Scientist: The target is a DUF2492 family protein from an unclassified Vibrio, possibly just one domain of it: MAQQIHGHTVLDILSENSLTREELKSYLTEKYGKDVLFHTCQSEGLDFDTLFDFFISKQKVSCVAGKFSSCAANKCAH

The starting binder is an antibody Fv: VH: QVQLLESGAVLARPGTSVKISCKASGFNLTGYIIHWVKQRPGQGLEWIGGNFLAFGETMYDPKFQGRVTITADTSTSTVFMELSSLRSEDTAVYYCARDDYGRLAYWGQGTLVTVSS VL: DIQMTQSPSSLSASVGDRVTITCKASQDVGFLLSWYQQKPEKAPKSLIYYADMLDDGVPSRFSGSGSGTDYTLTISSLQPEDFATYYCLQLTMDSSTFGGGTKVEIK

This is the structural model for those sequences.
Amino acid sequence: MAQQIHGHTVLDILSENSLTREELKSYLTEKYGKDVLFHTCQSEGLDFDTLFDFFISKQKVSCVAGKFSSCAANKCAH
Amino acid sequence: QVQLLESGAVLARPGTSVKISCKASGFNLTGYIIHWVKQRPGQGLEWIGGNFLAFGETMYDPKFQGRVTITADTSTSTVFMELSSLRSEDTAVYYCARDDYGRLAYWGQGTLVTVSS
Amino acid sequence: DIQMTQSPSSLSASVGDRVTITCKASQDVGFLLSWYQQKPEKAPKSLIYYADMLDDGVPSRFSGSGSGTDYTLTISSLQPEDFATYYCLQLTMDSSTFGGGTKVEIK
Repeated sequence: MAQQIHGHTVLDILSENSLTREELKSYLTEKYGKDVLFHTCQSEGLDFDTLFDFFISKQKVSCVAGKFSSCAANKCAH
Repeated sequence: QVQLLESGAVLARPGTSVKISCKASGFNLTGYIIHWVKQRPGQGLEWIGGNFLAFGETMYDPKFQGRVTITADTSTSTVFMELSSLRSEDTAVYYCARDDYGRLAYWGQGTLVTVSS
Repeated sequence: DIQMTQSPSSLSASVGDRVTITCKASQDVGFLLSWYQQKPEKAPKSLIYYADMLDDGVPSRFSGSGSGTDYTLTISSLQPEDFATYYCLQLTMDSSTFGGGTKVEIK
């Protein structure tokens, strides 16, 4: 069964680290596999790029000089 | 290759509706936000709304709320914008654009809608 | 609703001049501020995203700066092909607003 990771896991990583999009994608690929999928309380079967586009569009992450970070207050409650 | 191809120019009367299509090729429509942008002749750009199919979200600028409907058909990879109760100030070019992670990287060619009595 | 005040509305400059265009937001817009170039009868073209990131294929004479409510597009040495109208955009899922535009004319 393909592993699906909750999007909050990504936000947790960014709450403790400041990473570029490429660094974050590489980390997730190394840890969970090339074909890893993500889910949120609204959607499932998301690839990383679609999930991250959502986080950017909802400003759940912030960006300084190409490095992204987050805070716990931006996580989806469910 | 990423492409957005819009439907052809429309001549419409006040009080009627228009529905513009934006056919996406070269990418999976559901994974991107598609925005709609208005530009009146000789005027600036104005955001209408957007749709993010993967999350079932559609948003509209308050100035258009109640008159605009954005929908999509994933089987044909097409997004639609319908504008009702047309007025003369709705005469404009209408663009669709793909949001690439916070920027409008790819644009349709624009659809001219002319509203005249 | 966020208002974006772009200035100047137009300007004329000579080849080689440094050109500065500003956008002021009515509230903090975070990092999702981008800049577009539009030539007559063409769709806009992306120049800068995330306030200061140069888009692919955009000449290095273009740069962006700013944060919070005040943002600037700079063309360090104006070229003839830079004749165009420039727009800033605050872009979010919930609300997106273009600046009013700046028409740059080459003398």

Where do they meet?

Colleague: Around the target helix bearing Thr50, Asp53, Phe54, Ile56, Ser57 and Lys58, with neighboring strands and loops. All structures and binding effects here are model predictions, not experimental findings. Binder residues carry HC or LC, for heavy or light chain, and are numbered sequentially along each; unlabelled residues are the target's. Each candidate is built on and compared with the best design so far, the reference.

Scientist: HC Gly31, in CDR-H1, only grazes Thr50 and Asp53. What does HC G31D do?

Colleague: Predicted binding is reduced, and no reliable pose emerges. The added carboxylate may be repelled by Asp47 and Asp53.

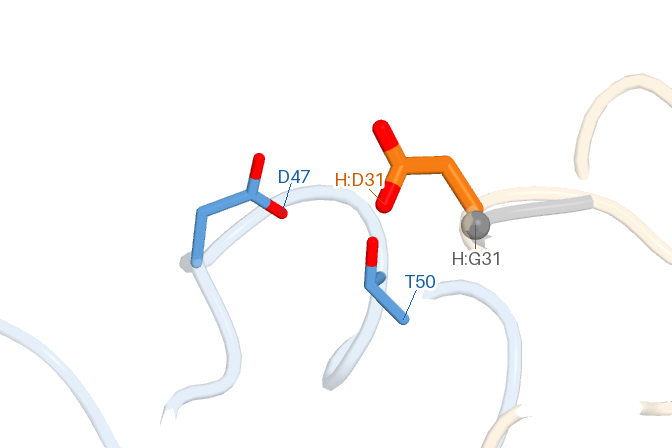
HC G31D overlaid on the earlier pose near Asp47 and Thr50, with the old side chain gray, the new one orange and target residues blue. Dashes in these pictures mark polar contacts in a single prediction; only those that persist from model to model count as bonds in the text.

Scientist: LC Met93, in CDR-L3, rests against Ser57 and Lys58 and shares a backbone hydrogen bond with Ser57. What about LC M93I?

Colleague: Predicted binding is unchanged. Isoleucine keeps the packing, though the backbone bond disappears, as does one between HC Glu57 and Gln42. Neither bond seems essential.

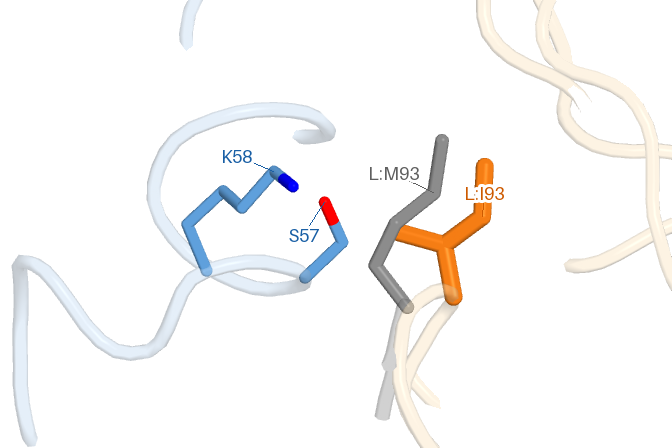
LC M93I beside Ser57 and Lys58.

Scientist: And HC G31R, at the glycine that skims Thr50 and Asp53?

Colleague: Again, predicted binding is unchanged. Arginine forms a salt bridge with Asp47, but the cost of desolvating and ordering a long side chain may cancel the gain.

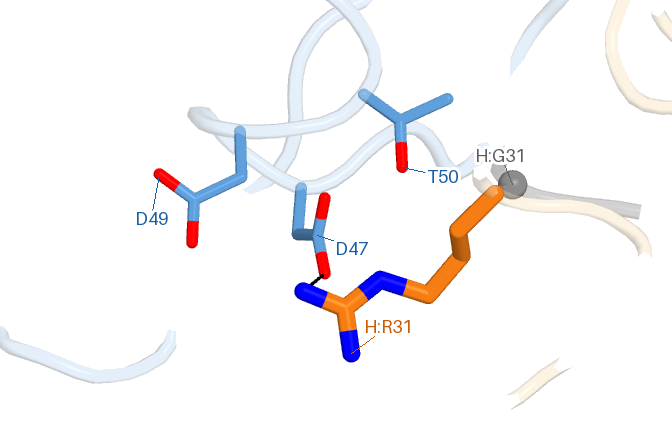
HC G31R with Asp47, Asp49 and Thr50.

Scientist: HC G31K + LC V29Y changes that same glycine and a CDR-L1 valine that brushes Gln59. How does it fare?

Colleague: Predicted binding is improved, and this becomes the reference. Lysine pairs with Asp47, while tyrosine still only brushes Gln59. HC Asp99 no longer sits close to Asp53, possibly easing repulsion, although packing is lost between HC Tyr101 and Asp53 and between LC Tyr50 and Cys63. Neither mutation can be credited alone.

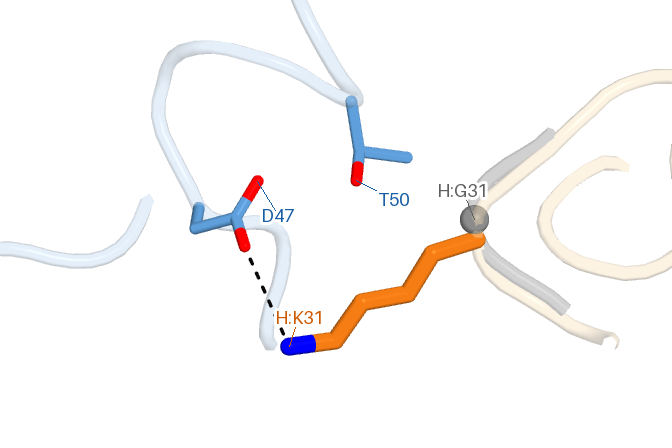
HC G31K with Asp47 and Thr50.

Scientist: HC Phe52, in CDR-H2, lies against Thr50, Asp53 and Phe54. What happens with HC F52Y?

Colleague: It is computed to be unfavorable. Tyrosine makes only glancing contact, and despite new packing elsewhere, HC Ala54 and HC Phe55 lose their hold on Ser43. The site may fit a plain phenyl ring too closely to accept a hydroxyl.

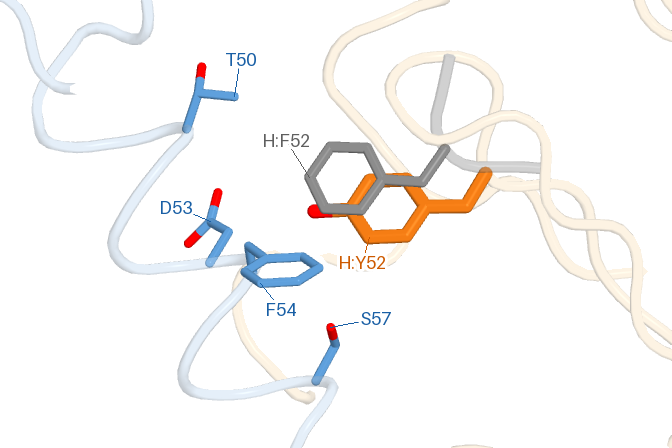
HC F52Y among Thr50, Asp53, Phe54 and Ser57.

Scientist: HC F52T + LC M93S replaces that ring along with the methionine, which now just grazes Ser57. What is the result?

Colleague: The pair is expected to reduce affinity. Serine touches Lys58 and CDR-L1 gains contact with Gln59, but threonine has no stable partner and HC Ala54 loses its bond to Ser43. Removing the ring is a plausible cause, though the pairing leaves that uncertain.

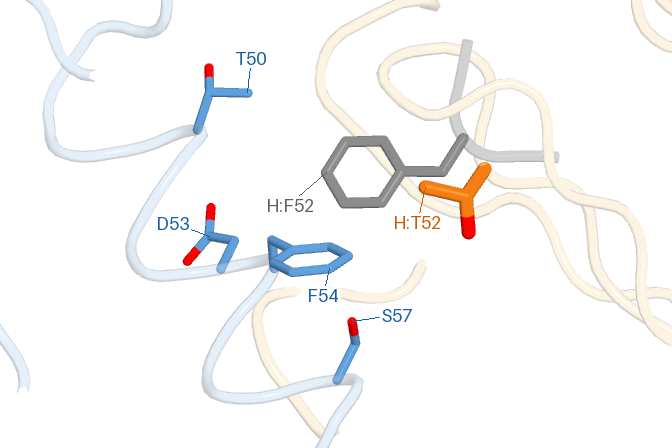
HC F52T with Thr50, Asp53, Phe54 and Ser57.

Scientist: HC Lys31 has its salt bridge to Asp47. What comes of HC K31N?

Colleague: Predicted binding is unchanged, so lysine stays. Asparagine settles against Thr50 instead, with small packing shifts elsewhere. The salt bridge therefore looks dispensable.

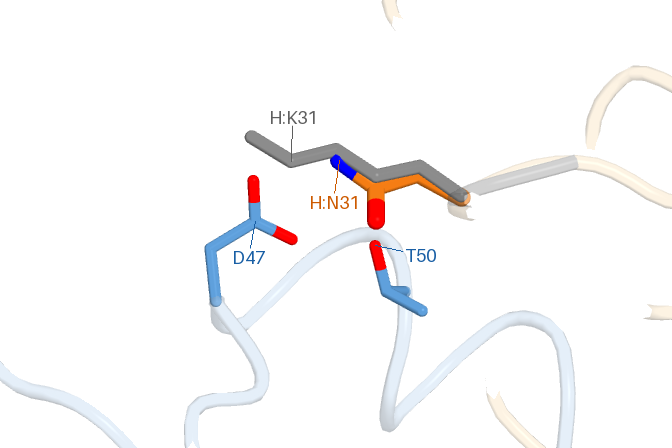
HC K31N near Asp47 and Thr50.

Scientist: LC Leu32, in CDR-L1, leans on Ile56. How about LC L32V?

Colleague: Predicted binding is sharply reduced, with no dependable pose to inspect. Valine is shorter and branches closer to the backbone, so it may fail to reach that hydrophobic partner.

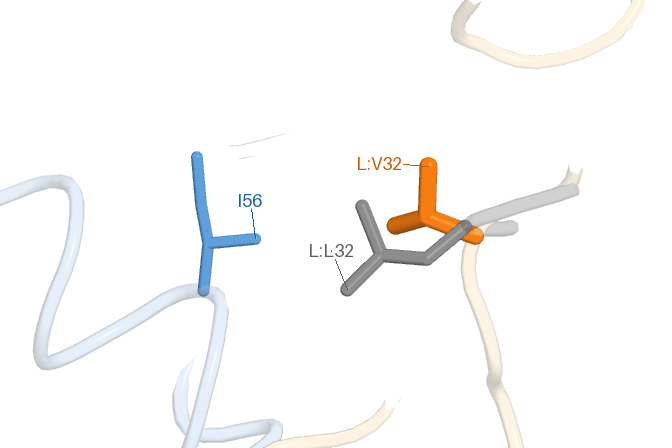
LC L32V overlaid on the earlier pose beside Ile56.

Scientist: HC Ala54, in CDR-H2, hydrogen bonds to Ser43 through its backbone. What does HC A54H give?

Colleague: It is computed to be strongly unfavorable, and the complex cannot be placed with confidence. An imidazole may be too bulky where the loop approaches the target so closely.

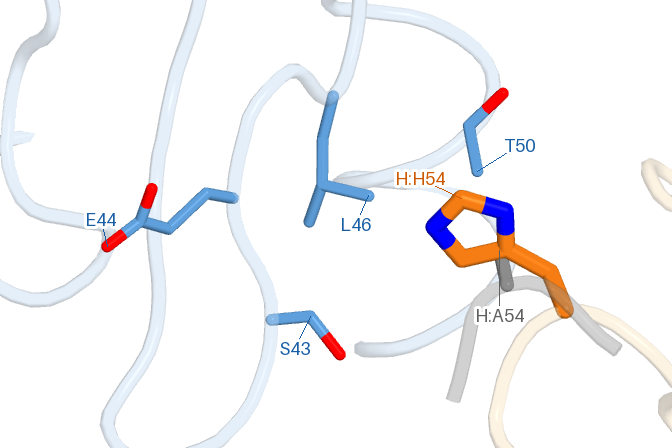
HC A54H with Ser43, Glu44, Leu46 and Thr50.

Scientist: HC Tyr101, in CDR-H3, contacts Arg21, while LC Phe31 covers Ile56, Ser62, Cys63 and Phe68. What about HC Y101W + LC F31V?

Colleague: Together they are expected to reduce affinity greatly, and the pose becomes uncertain. Tryptophan could crowd its surroundings, or valine could leave a largely hydrophobic patch uncovered. This candidate cannot separate the two.

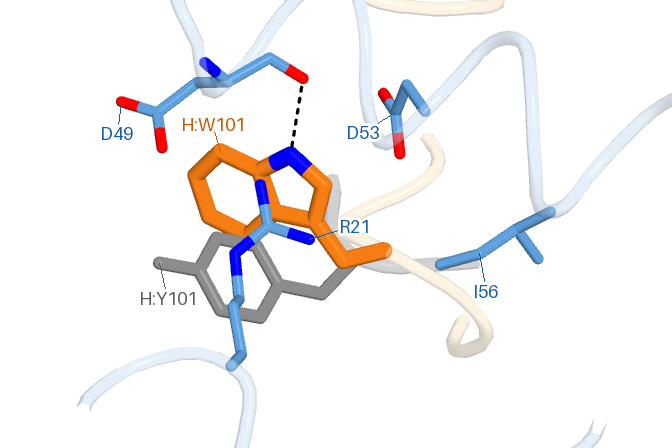
HC Y101W with Arg21, Asp49, Asp53 and Ile56.

Scientist: HC Phe55, in CDR-H2, nestles against Ser43, Leu46 and Phe54. And HC F55I?

Colleague: Predicted binding is greatly reduced, with no trustworthy pose. Hydrophobicity alone seems insufficient; the reach and flat face of the ring probably matter.

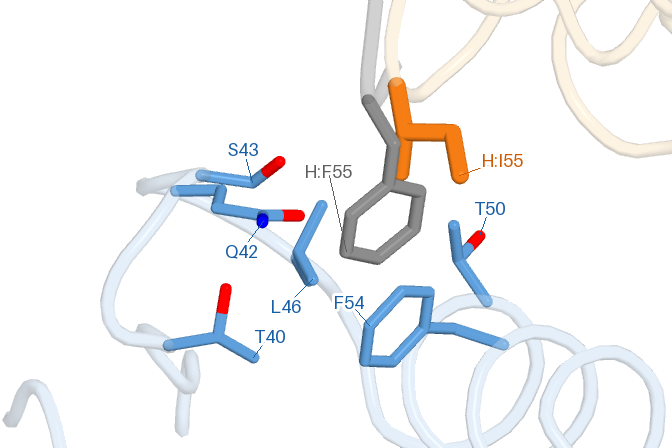
HC F55I amid Thr40, Gln42, Ser43, Leu46, Thr50 and Phe54.

Scientist: HC Ile33, in CDR-H1, makes only faint contact with Ser57. What does HC I33L do?

Colleague: It is expected to enhance affinity substantially and joins the reference. Leucine's own contact is just as faint. Elsewhere, HC Phe55 gains Thr50 and LC Tyr50 regains Cys63, while LC Phe31 loses Ile56. Moving the side-chain branch may help neighboring loops settle, but the contacts don't explain so large a gain.

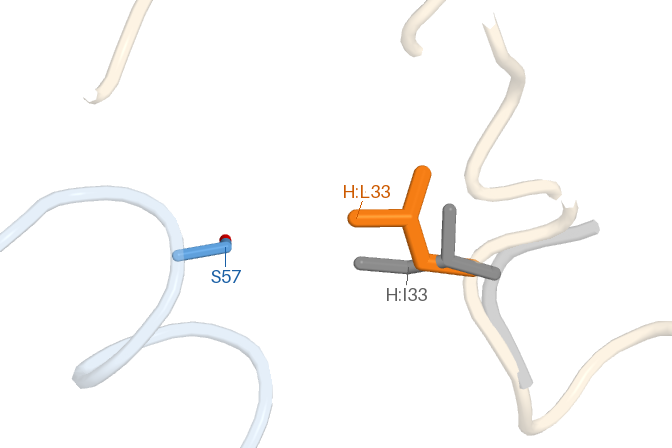
HC I33L beside Ser57.

Scientist: HC Tyr101 still rests on Arg21. How does HC Y101Q fare?

Colleague: Predicted binding is improved, so glutamine is carried forward. It keeps the Arg21 contact, and LC Met93 gains a backbone hydrogen bond to Lys58. A slimmer, flexible polar side chain may suit this charged edge better than a ring.

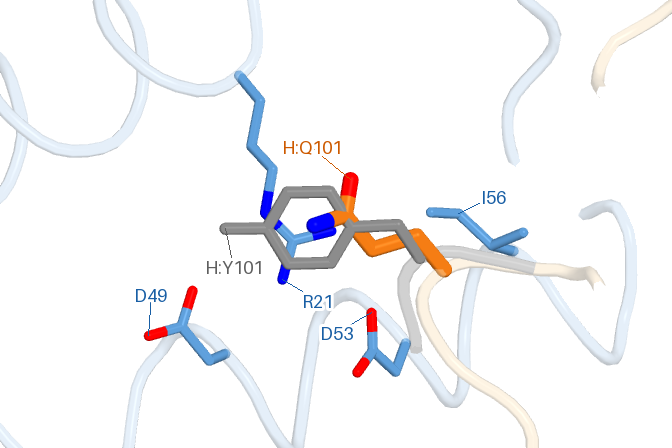
HC Y101Q with Arg21, Asp49, Asp53 and Ile56.

Scientist: What about HC A54L, at the alanine whose backbone bonds to Ser43?

Colleague: That mutation is computed to be unfavorable. The bond survives, leucine reaches Leu46 and HC Lys31 touches Thr50, but HC Phe52 loses Asp53. As with histidine, extra bulk may disturb how the loop sits.

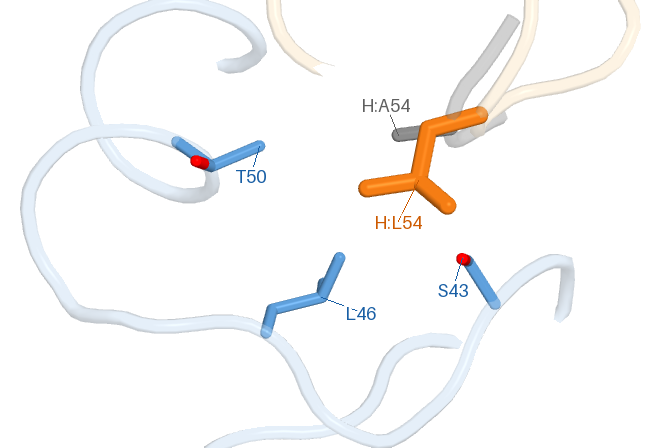
HC A54L with Ser43, Leu46 and Thr50.

Scientist: HC A54T + HC E57R changes that alanine and a CDR-H2 glutamate that lies against Phe54 and forms a salt bridge with Lys58. What happens?

Colleague: Predicted binding is markedly reduced. Threonine retains the Ser43 bond. Arginine packs against Phe54 and Lys58 and hydrogen bonds to Ser57, but puts positive charge beside Lys58, which also loses its bond to LC Met93. Charge reversal is a likely contributor, though threonine's bulk may count too.

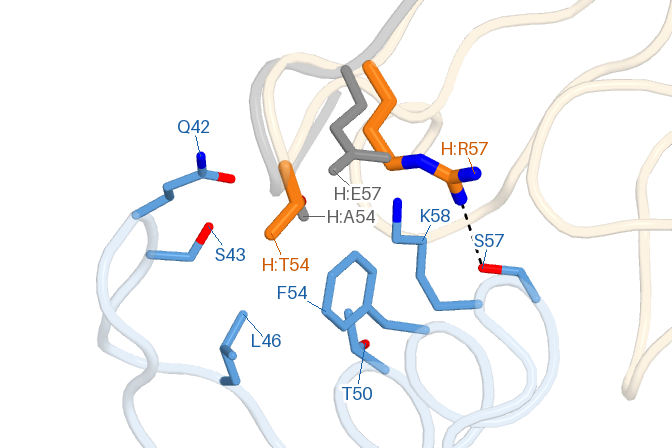
HC A54T + HC E57R with Ser43, Phe54, Ser57 and Lys58 among the surrounding residues.

Scientist: LC Tyr29 now has a backbone hydrogen bond to Gln59. What about LC Y29R?

Colleague: Predicted binding is unchanged, and tyrosine stays. Arginine keeps that bond, though LC Met93 loses its bond to Lys58. A contact made through the backbone plausibly tolerates either side chain.

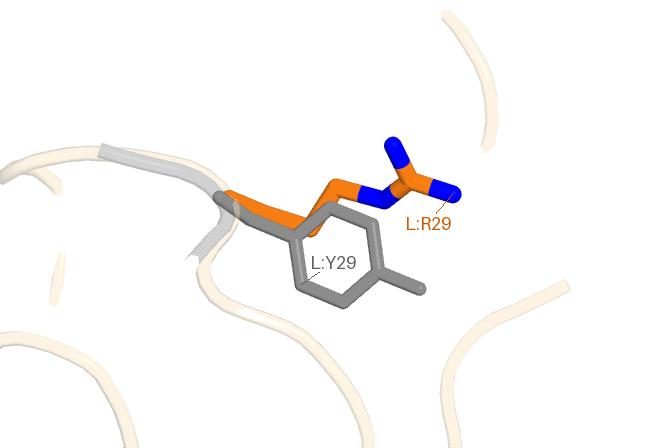
LC Y29R, with no target residue close enough to be drawn.

Scientist: Which design is best overall?

Colleague: The one carrying HC G31K + HC I33L + HC Y101Q + LC V29Y. Its interface is confidently modelled, and predicted binding is greatly improved over the start. Its sequence is: VH: QVQLLESGAVLARPGTSVKISCKASGFNLTKYLIHWVKQRPGQGLEWIGGNFLAFGETMYDPKFQGRVTITADTSTSTVFMELSSLRSEDTAVYYCARDDQGRLAYWGQGTLVTVSS VL: DIQMTQSPSSLSASVGDRVTITCKASQDYGFLLSWYQQKPEKAPKSLIYYADMLDDGVPSRFSGSGSGTDYTLTISSLQPEDFATYYCLQLTMDSSTFGGGTKVEIK

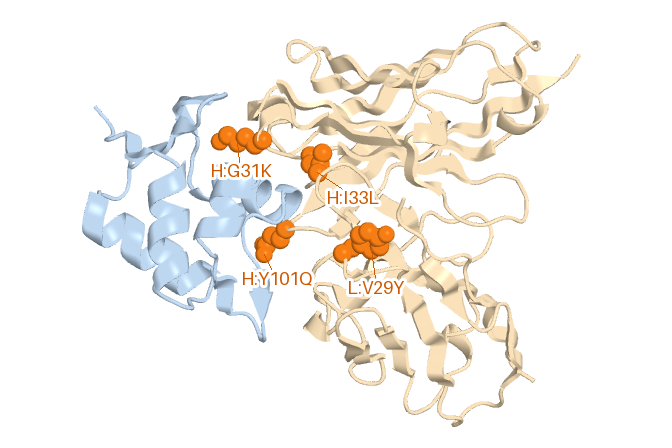
The whole final complex, with the target pale blue, the binder pale orange and side chains that differ from the start as orange spheres.

Scientist: So what does this target want from a binder?

Colleague: The predictions favor phenylalanine at HC 52 and HC 55, covering the surface around Thr50 and Phe54, with a small alanine at HC 54 bonding to Ser43. They favor leucine at LC 32 against Ile56, and at HC 33 despite little direct contact. At HC 101, glutamine is preferred to tyrosine beside Arg21.

The best design also keeps aromatics at LC 31 and LC 50 over Cys63 and Phe68, and glutamate at HC 57 opposite Lys58, though none is tested alone. HC 31 accepts basic or neutral polar residues, and LC 29 and LC 93 allow some variation.

The predictions argue against acid at HC 31, bulk at HC 54, a hydroxyl on the HC 52 ring, smaller branched replacements at HC 55 or LC 32 and, less certainly, positive charge facing Lys58.